The starting design is a 93-residue minibinder that lays its first helix across the sheet of a DUF4286 family protein from Bacteroidota and pairs its fourth strand with that sheet's edge. All structures and binding outcomes here are computed, so treat them as plausible estimates rather than measurements.

Target: MPVVYNVTIIIDHSVHDEWVDWMKNEHIPEVMATGKFTSWKMLRIIEDHNPDGLTYAIQYQAPDMEAYLTYQNECAPALQQDAQNKFGGLFGAFRTCMEVIEESHSS

Starting binder: MEPEARRVERDGEAYYVVEDSRGREYIFYVPDPPLLGEDDRPYNRFISLLRAMAEQFSNATAEGEIEMSWRDKDGELVTLERLPVRMEPLRRR

In silico complex, binder last:
């Protein structure tokens, strides 16, 4: 019943360091501050043949679909506009949502 | 570096076949991006996104939305598009 909201980003080389810093220090904290997600991780795609930039995935876990849909309806437009205001034209994004069927934690 | 992608049209619908870094092929059901003209940069970013999906969701299906844009030399957005997309592995018979 937990849901993972995945945002895959290809970021232009010219703004990569600035974008990574902004993601970690400003944007991701603002997404988490909505209270709709319980955890996040930021991943770099290792097998990346993208000539236009580097590829990342940011994954946010919500406790259920209702929390995710509320985020999408009430919070996401403003947060996505912030990204367009700062980096529009310099990134491409793929967004999808996945249900957690099973997971485990070691130790 | 060259995108390995093929656009196919069937029954009035288009899809893309994209090969990942290990030679596996994926079918993408996605509308054409509006920047398929003479400027190859938006097209290359579009194909790179599809390949990134294939690399990330290896041997699986995925469905979602692509957002892409490009700014010209004056800083104006050339395109801001949100395209529905579905990906699945290409299965051999």
């Amino acid at each position: 019943m937990p849901v993972v909201y995945n945002v895959t980003i290809i970021i232009d080389h010219s703004v990569h360091d600035e974008w990574v810093d902004w993601m970690k220090n400003e944007h991701i904290p603002e997404v988490m501050a909505t209270g709709k997600f319980t955890s996040w991780k930021m991943l770099r795609i290792i097998e990346d043949h993208n000539p236009d930039g580097l590829t990342y995935a940011i994954q946010y876990q919500a406790p259920d679909m209702e929390a995710y849909l509320t985020y999408q309806n009430e919070c996401a437009p403003a947060l996505q506009q912030d990204a367009q205001n700062k980096f529009g034209g310099l990134f491409g994004a793929f967004r999808t949502c996945m249900e957690v069927i099973e997971e485990s934690h070691s130790s | 570096m060259e995108p390995e992608a093929r656009r196919v049209e069937r029954d009035g619908e288009a899809y893309y076949v994209v090969e990942d870094s290990r030679g596996r092929e994926y079918i993408f059901y996605v509308p054409d991006p509006p920047l398929l003209g003479e400027d190859d940069r938006p097209y290359n970013r579009f194909i790179s996104l599809l390949r990134a999906m294939a690399e990330q969701f290896s041997n699986a299906t995925a469905e979602g939305e692509i957002e892409m844009s490009w700014r010209d030399k004056d800083g104006e957005l050339v395109t801001l598009e949100r395209l529905p997309v579905r990906m699945e592995p290409l299965r051999r018979r």

The binder's L49 rests on target I10, G92 and A93, while its M53 and F57 meet target F94. Along the strand, binder E65 and E67 pair through their backbones with target R95 and A93. Each candidate makes its swaps on the template, meaning the best design so far. Residues belong to the binder unless marked as the target's.

The first candidate is R51E/E55S/Q56N, all in the helix. R51 grazes target H49, E55 sits near the like-charged target E47, and Q56 hydrogen-bonds to target N6 and T8. With these swaps, the binder likely ranks below the template. The shorter N56 keeps the bond to target T8 but not N6, which may outweigh any relief from removing the charge at 55.

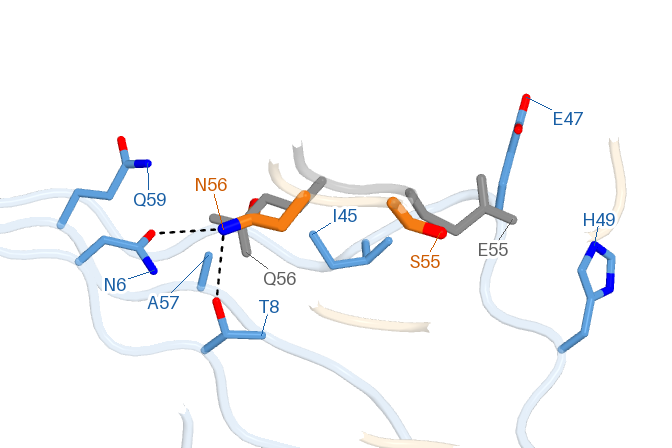
Q56N and E55S near target N6, T8, I45 and E47, with old side chains gray, new ones orange and target residues blue. Throughout, dashed lines are the polar contacts of just the one model drawn; the text counts only contacts that most of the models share.

In R45M/A52T/A62L, helix residue R45 starts out bonded to the backbone of target G89 and touching target L90, while A52 in the helix and A62 in the strand make only glancing contacts. All told, this variant is predicted to bind more strongly, and it becomes the template. M45 settles against target I10 and G92, T52 hydrogen-bonds to target N50, and L62 skims target T96. The new nonpolar packing and hydrogen bond plausibly repay polar contacts lost elsewhere, though no swap can be credited alone.

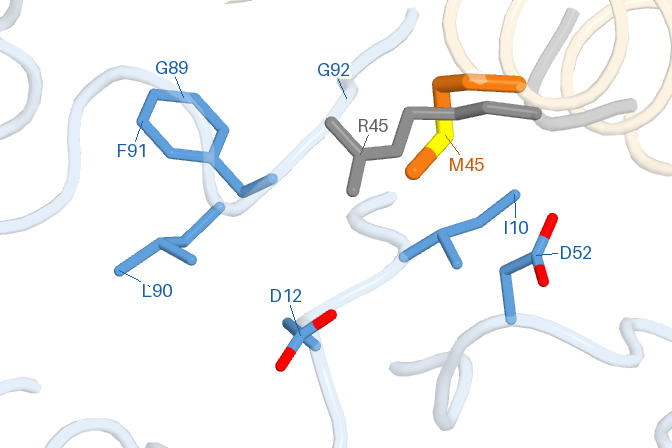
R45M beside target I10, G89, L90 and G92.

R51E/E63D/M68T changes an arginine lying against target H49 and two strand residues: E63, with a backbone hydrogen bond to target T96, and M68, which brushes target F91 and G92. Predicted binding strength shrinks. D63 and T68 preserve those contacts, but E51 has no lasting partner, so losing the long arginine is a reasonable suspect.

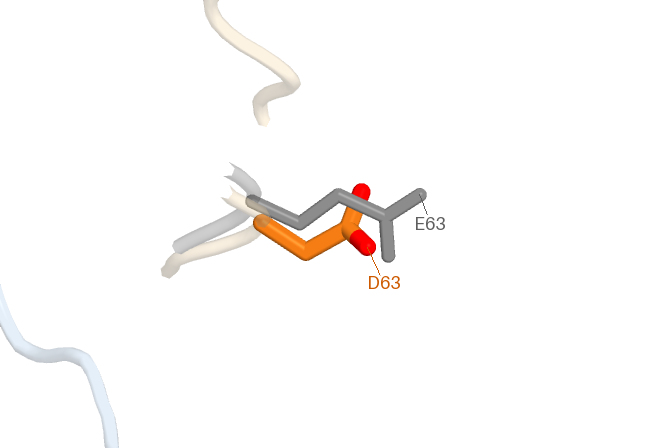
E63D, with no target residue close enough to draw.

Next is M45I/E63N/M68P, where M45 covers target I10 and G92, and E63 and M68 sit as just described. This combination weakens modelled binding. I45 loses target I10, N63 keeps the backbone bond, and P68 falls out of contact. Branching close to the backbone may fit poorly at 45, and proline, lacking a backbone NH, may disturb the strand.

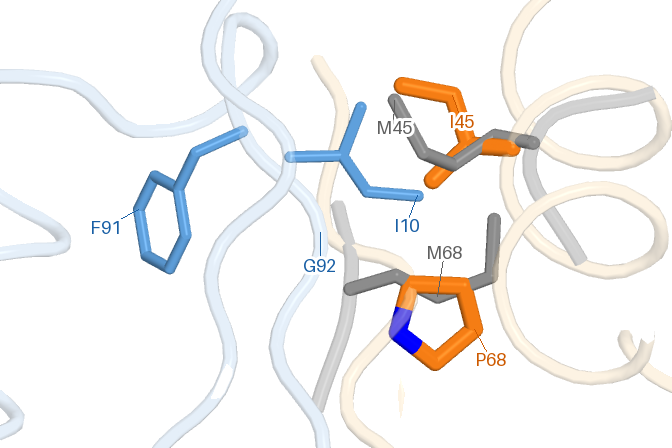
M45I and M68P near target I10, F91 and G92.

E55A/I66V/R82V alters light contacts: E55 with target H49, strand residue I66 with target A93 and F94, and loop residue R82 with the target helix around Q80. The binder likely ranks below the template. A55 and V82 disengage, V66 sits much as before, and S21 leaves target H49. These small changes don't point to a clear cause.

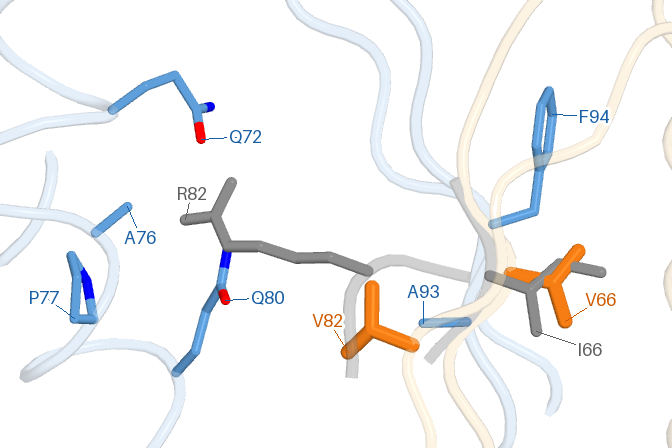
I66V and R82V with target Q72, Q80, A93 and F94.

M53F/I66V/W70Q replaces the helix methionine on target F94, along with I66 and a strand tryptophan that grazes target G89. Overall, the variant is expected to bind more weakly. F53 reaches target F94 and T96, V66 also meets target F94, and Q70 stays peripheral. However, F57 loses target F94, suggesting that the rigid new ring displaces its neighbour.

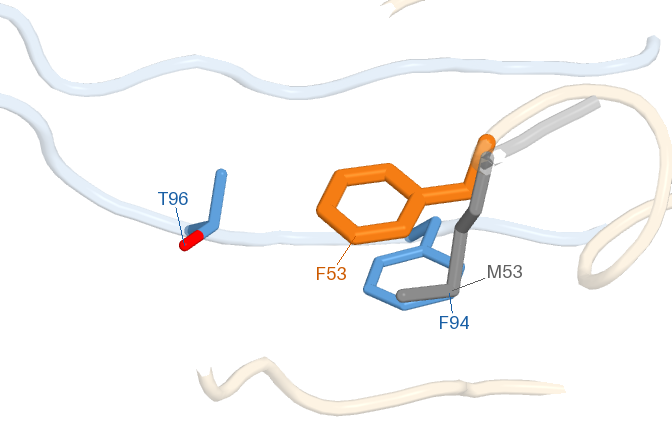
M53F next to target F94 and T96.

R41N/R51S/M53Y involves helix residues that respectively form a salt bridge with target D12, lean on target H49 and cover target F94. Computed binding strength drops sharply. Y53 hydrogen-bonds to target N6 and the target F94 backbone, but N41 and S51 hold nothing, and F57 loses target T96. The tyrosine's new bonds apparently cannot offset those losses, and its bulk may contribute to them.

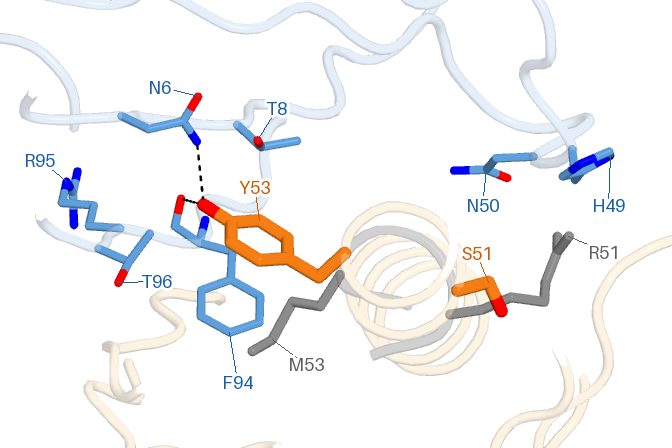
M53Y and R51S among target N6, T8, H49, F94 and T96.

R51Y/L62D/G64V again changes the arginine on target H49, plus L62 and G64, both lightly touching target T96. The swaps greatly weaken predicted binding. Y51 only skims the target, D62 loses contact, and V64 presses on target F94. E63 also loses its backbone bond to target T96, and F57 leaves target M98. A side chain in place of glycine may shift this end of the strand.

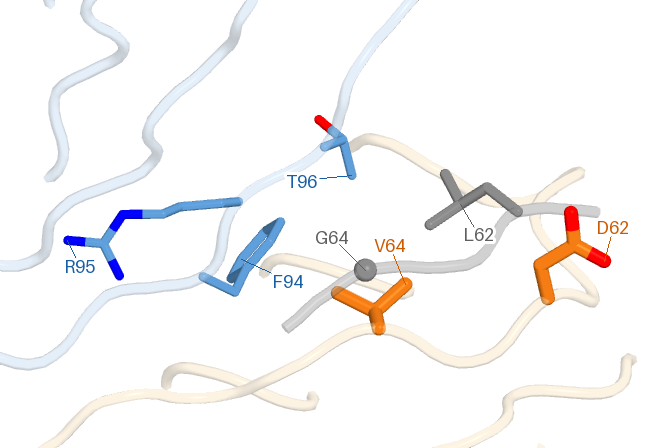
G64V and L62D alongside target F94, R95 and T96.

M45L/F57Y/R82G covers the methionine on target I10 and G92, the loop phenylalanine on target F94, T96 and M98, and the loosely engaged R82. This binder likely ranks alongside the template, which stays in place. L45 and Y57 retain the old packing, Y57 adds hydrogen bonds to target N6 and T96, and G82 makes no stable contact. Both conservative swaps look tolerated, though any gain may be masked by E63 losing its backbone bond.

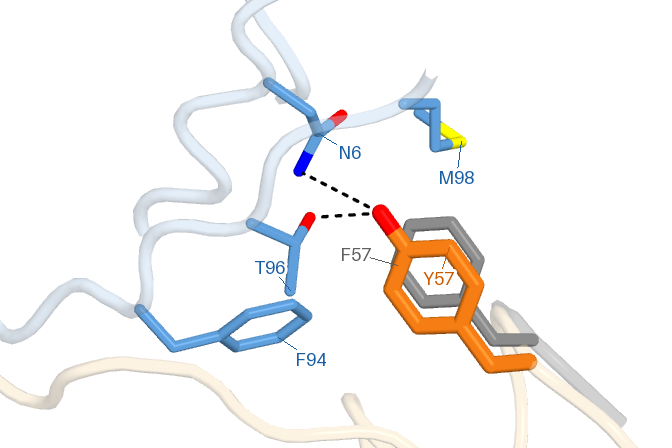
F57Y with target N6, F94, T96 and M98.

In I66V/T79V/R91P, I66 brushes target A93 and F94, T79 on the fifth strand brushes target Q84, and loop residue R91 has no regular partner. Taken together, the variant is predicted to bind more strongly and becomes the template. The new residues touch much what the old ones did, so contacts don't explain the gain. Valine suits strands and proline can stiffen loops, so the binder's own fold may benefit. I66V also appeared in two weaker candidates, so I wouldn't single it out.

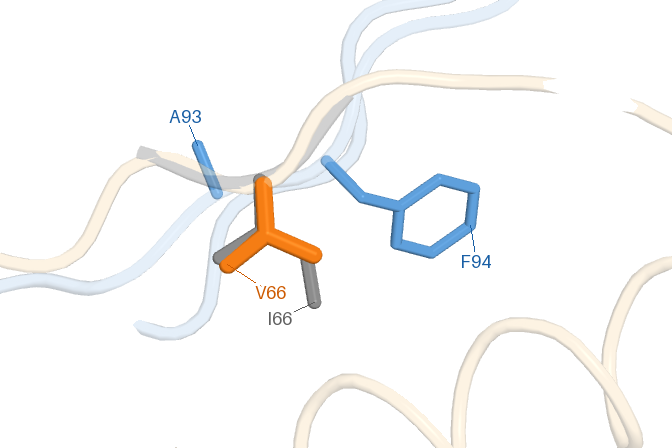
I66V beside target A93 and F94.

S21V/E67G/M68Y changes the loop serine against target H49, the lightly engaged M68, and E67, which touches target F91, pairs with target A93 and forms a salt bridge with target R95. Expected binding strength falls. V21 keeps its contact and Y68 remains marginal, while G67 retains only the backbone pairing. Glycine's flexibility may loosen the strand, or tyrosine may fit poorly next door.

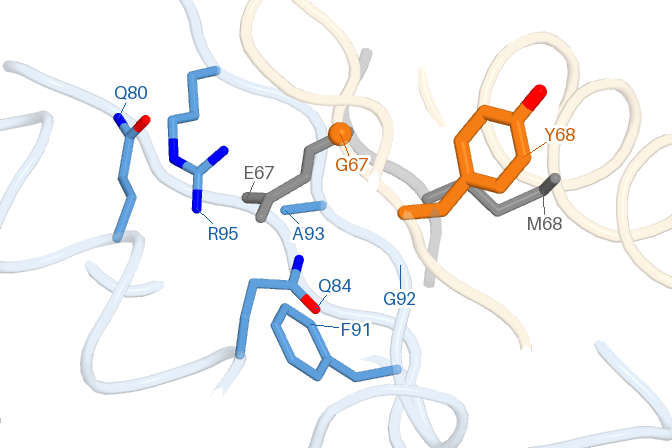
E67G and M68Y near target Q84, F91, A93 and R95.

E2D/E67V/R71K replaces that same glutamate, plus loop residue E2 near the like-charged target D52 and strand residue R71, which skims target G88 and G89. The swaps leave predicted binding about as it is, and the template is unchanged. D2 is out of contact, K71 rests on target G89, and V67 keeps just the backbone pairing. The salt bridge therefore seems dispensable with a good strand former at 67, although the other swaps could be compensating.

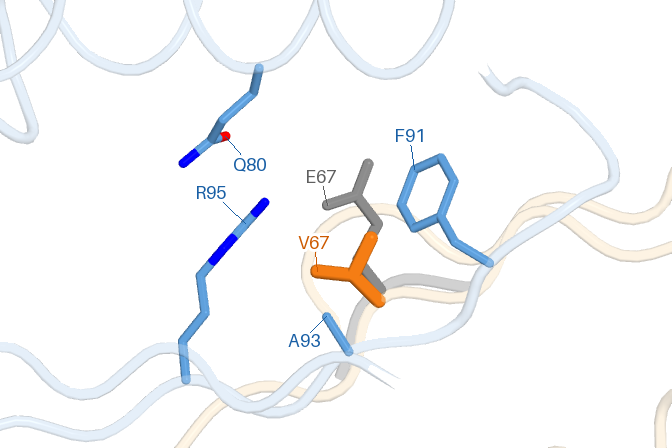
E67V with target Q80, F91, A93 and R95.

L62V/E65R/S69W lies wholly in the pairing strand. L62 grazes target T96, E65 pairs with target R95, and S69 hydrogen-bonds to target Q84 and the target backbone from G89 to F91. The binder likely ranks far below the template. V62 gains packing and R65 stays paired, but W69 trades its hydrogen bonds for surface contact. Tryptophan is probably too large for this close approach, and R65 also puts a positive charge near target R95.

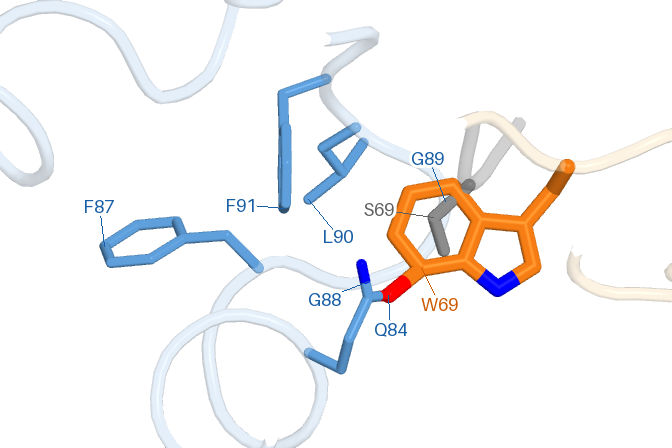
S69W among target Q84, G88, G89 and F91.

L49N/E63L/E65L changes the helix leucine on target I10, G92 and A93, and the glutamates with backbone bonds to target T96 and R95. Altogether, the variant is modelled to bind far more weakly. Both strand bonds survive, while N49 bonds to the target A93 backbone and gives up the leucine's packing. A polar amide on this nonpolar patch is the likeliest cost.

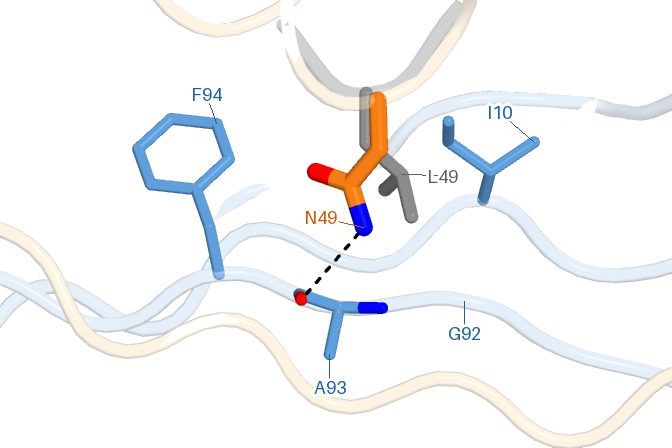
L49N facing target I10, G92, A93 and F94.

In T52F/M53L/E65Q, T52 bonds to target N50 and shares target F94 with M53, while E65 pairs with target R95. Predicted binding strength falls steeply. F52 lies against target T8, I45 and T55 without the hydrogen bond. L53 and Q65 keep their contacts, but F57 loses target F94 and T96, so the larger residue at 52 may be wedging the helix out of position.

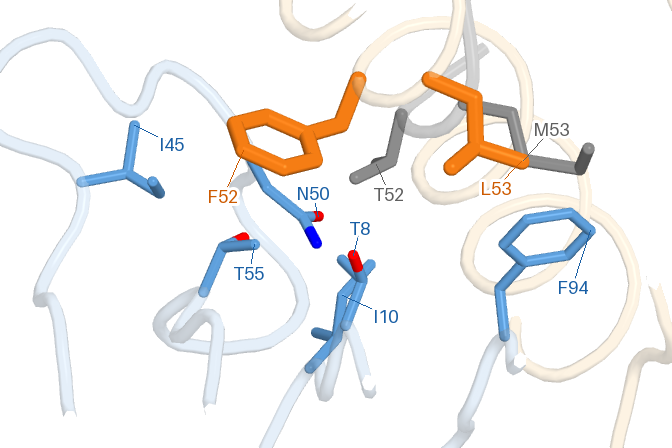
T52F and M53L near target T8, I45, N50, T55 and F94.

L49A/E55D/R82A takes the leucine on target I10, G92 and A93 together with E55 and R82, which skim target H49 and the target helix. The combination greatly weakens computed binding. A49 hardly reaches target I10, which M45 loses too, while D55 stays marginal and A82 disengages. Alanine probably leaves a gap, suggesting that size matters at 49 as well as nonpolar character.

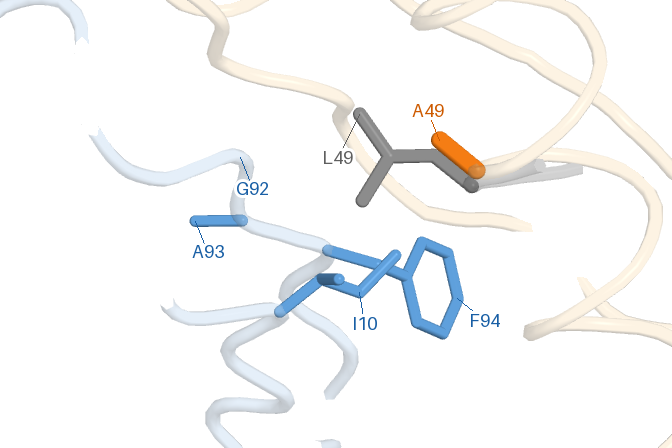
L49A facing target I10, G92, A93 and F94.

The best design overall is R45M/A52T/A62L/I66V/T79V/R91P. It is predicted to bind far better than the start, with a confidently modelled interface.

Final binder: MEPEARRVERDGEAYYVVEDSRGREYIFYVPDPPLLGEDDRPYNMFISLLRTMAEQFSNATLEGEVEMSWRDKDGELVVLERLPVRMEPLPRR

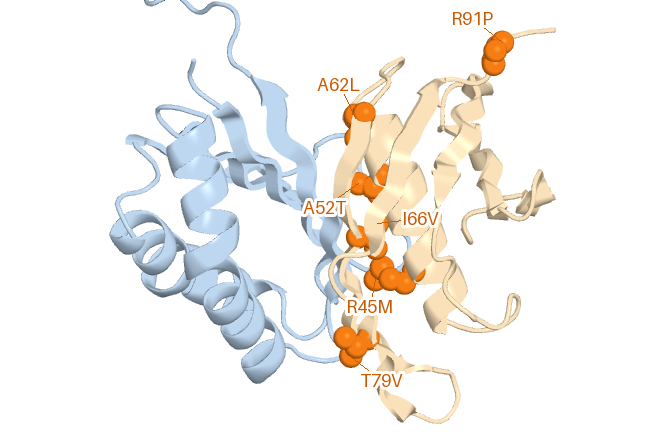
The whole final complex, with the target pale blue, the binder pale orange and side chains that differ from the start as orange spheres.

The predictions favor a binder that covers the nonpolar face of the target's sheet and pairs closely with its edge, though grouped swaps make each position's preference an inference. Over target I10, G92 and A93, they favor leucine at 49, supported by methionine or leucine at 45. Around target F94, they favor flexible methionine at 53 and phenylalanine or tyrosine at 57. At the polar border, T52 bonds to target N50 and Q56 reaches target N6 and T8. Arginine looks worth keeping at 51, since every candidate replacing it ranks lower.

Along the edge, positions 63, 65, 67 and 69 work largely through backbone hydrogen bonds, with glutamate or valine acceptable at 67 and a small, polar serine favored at 69. The predictions argue against a small or polar residue at 49, aromatic bulk at 52, 53 or 69, and strand-disrupting choices such as glycine at 67 or proline at 68.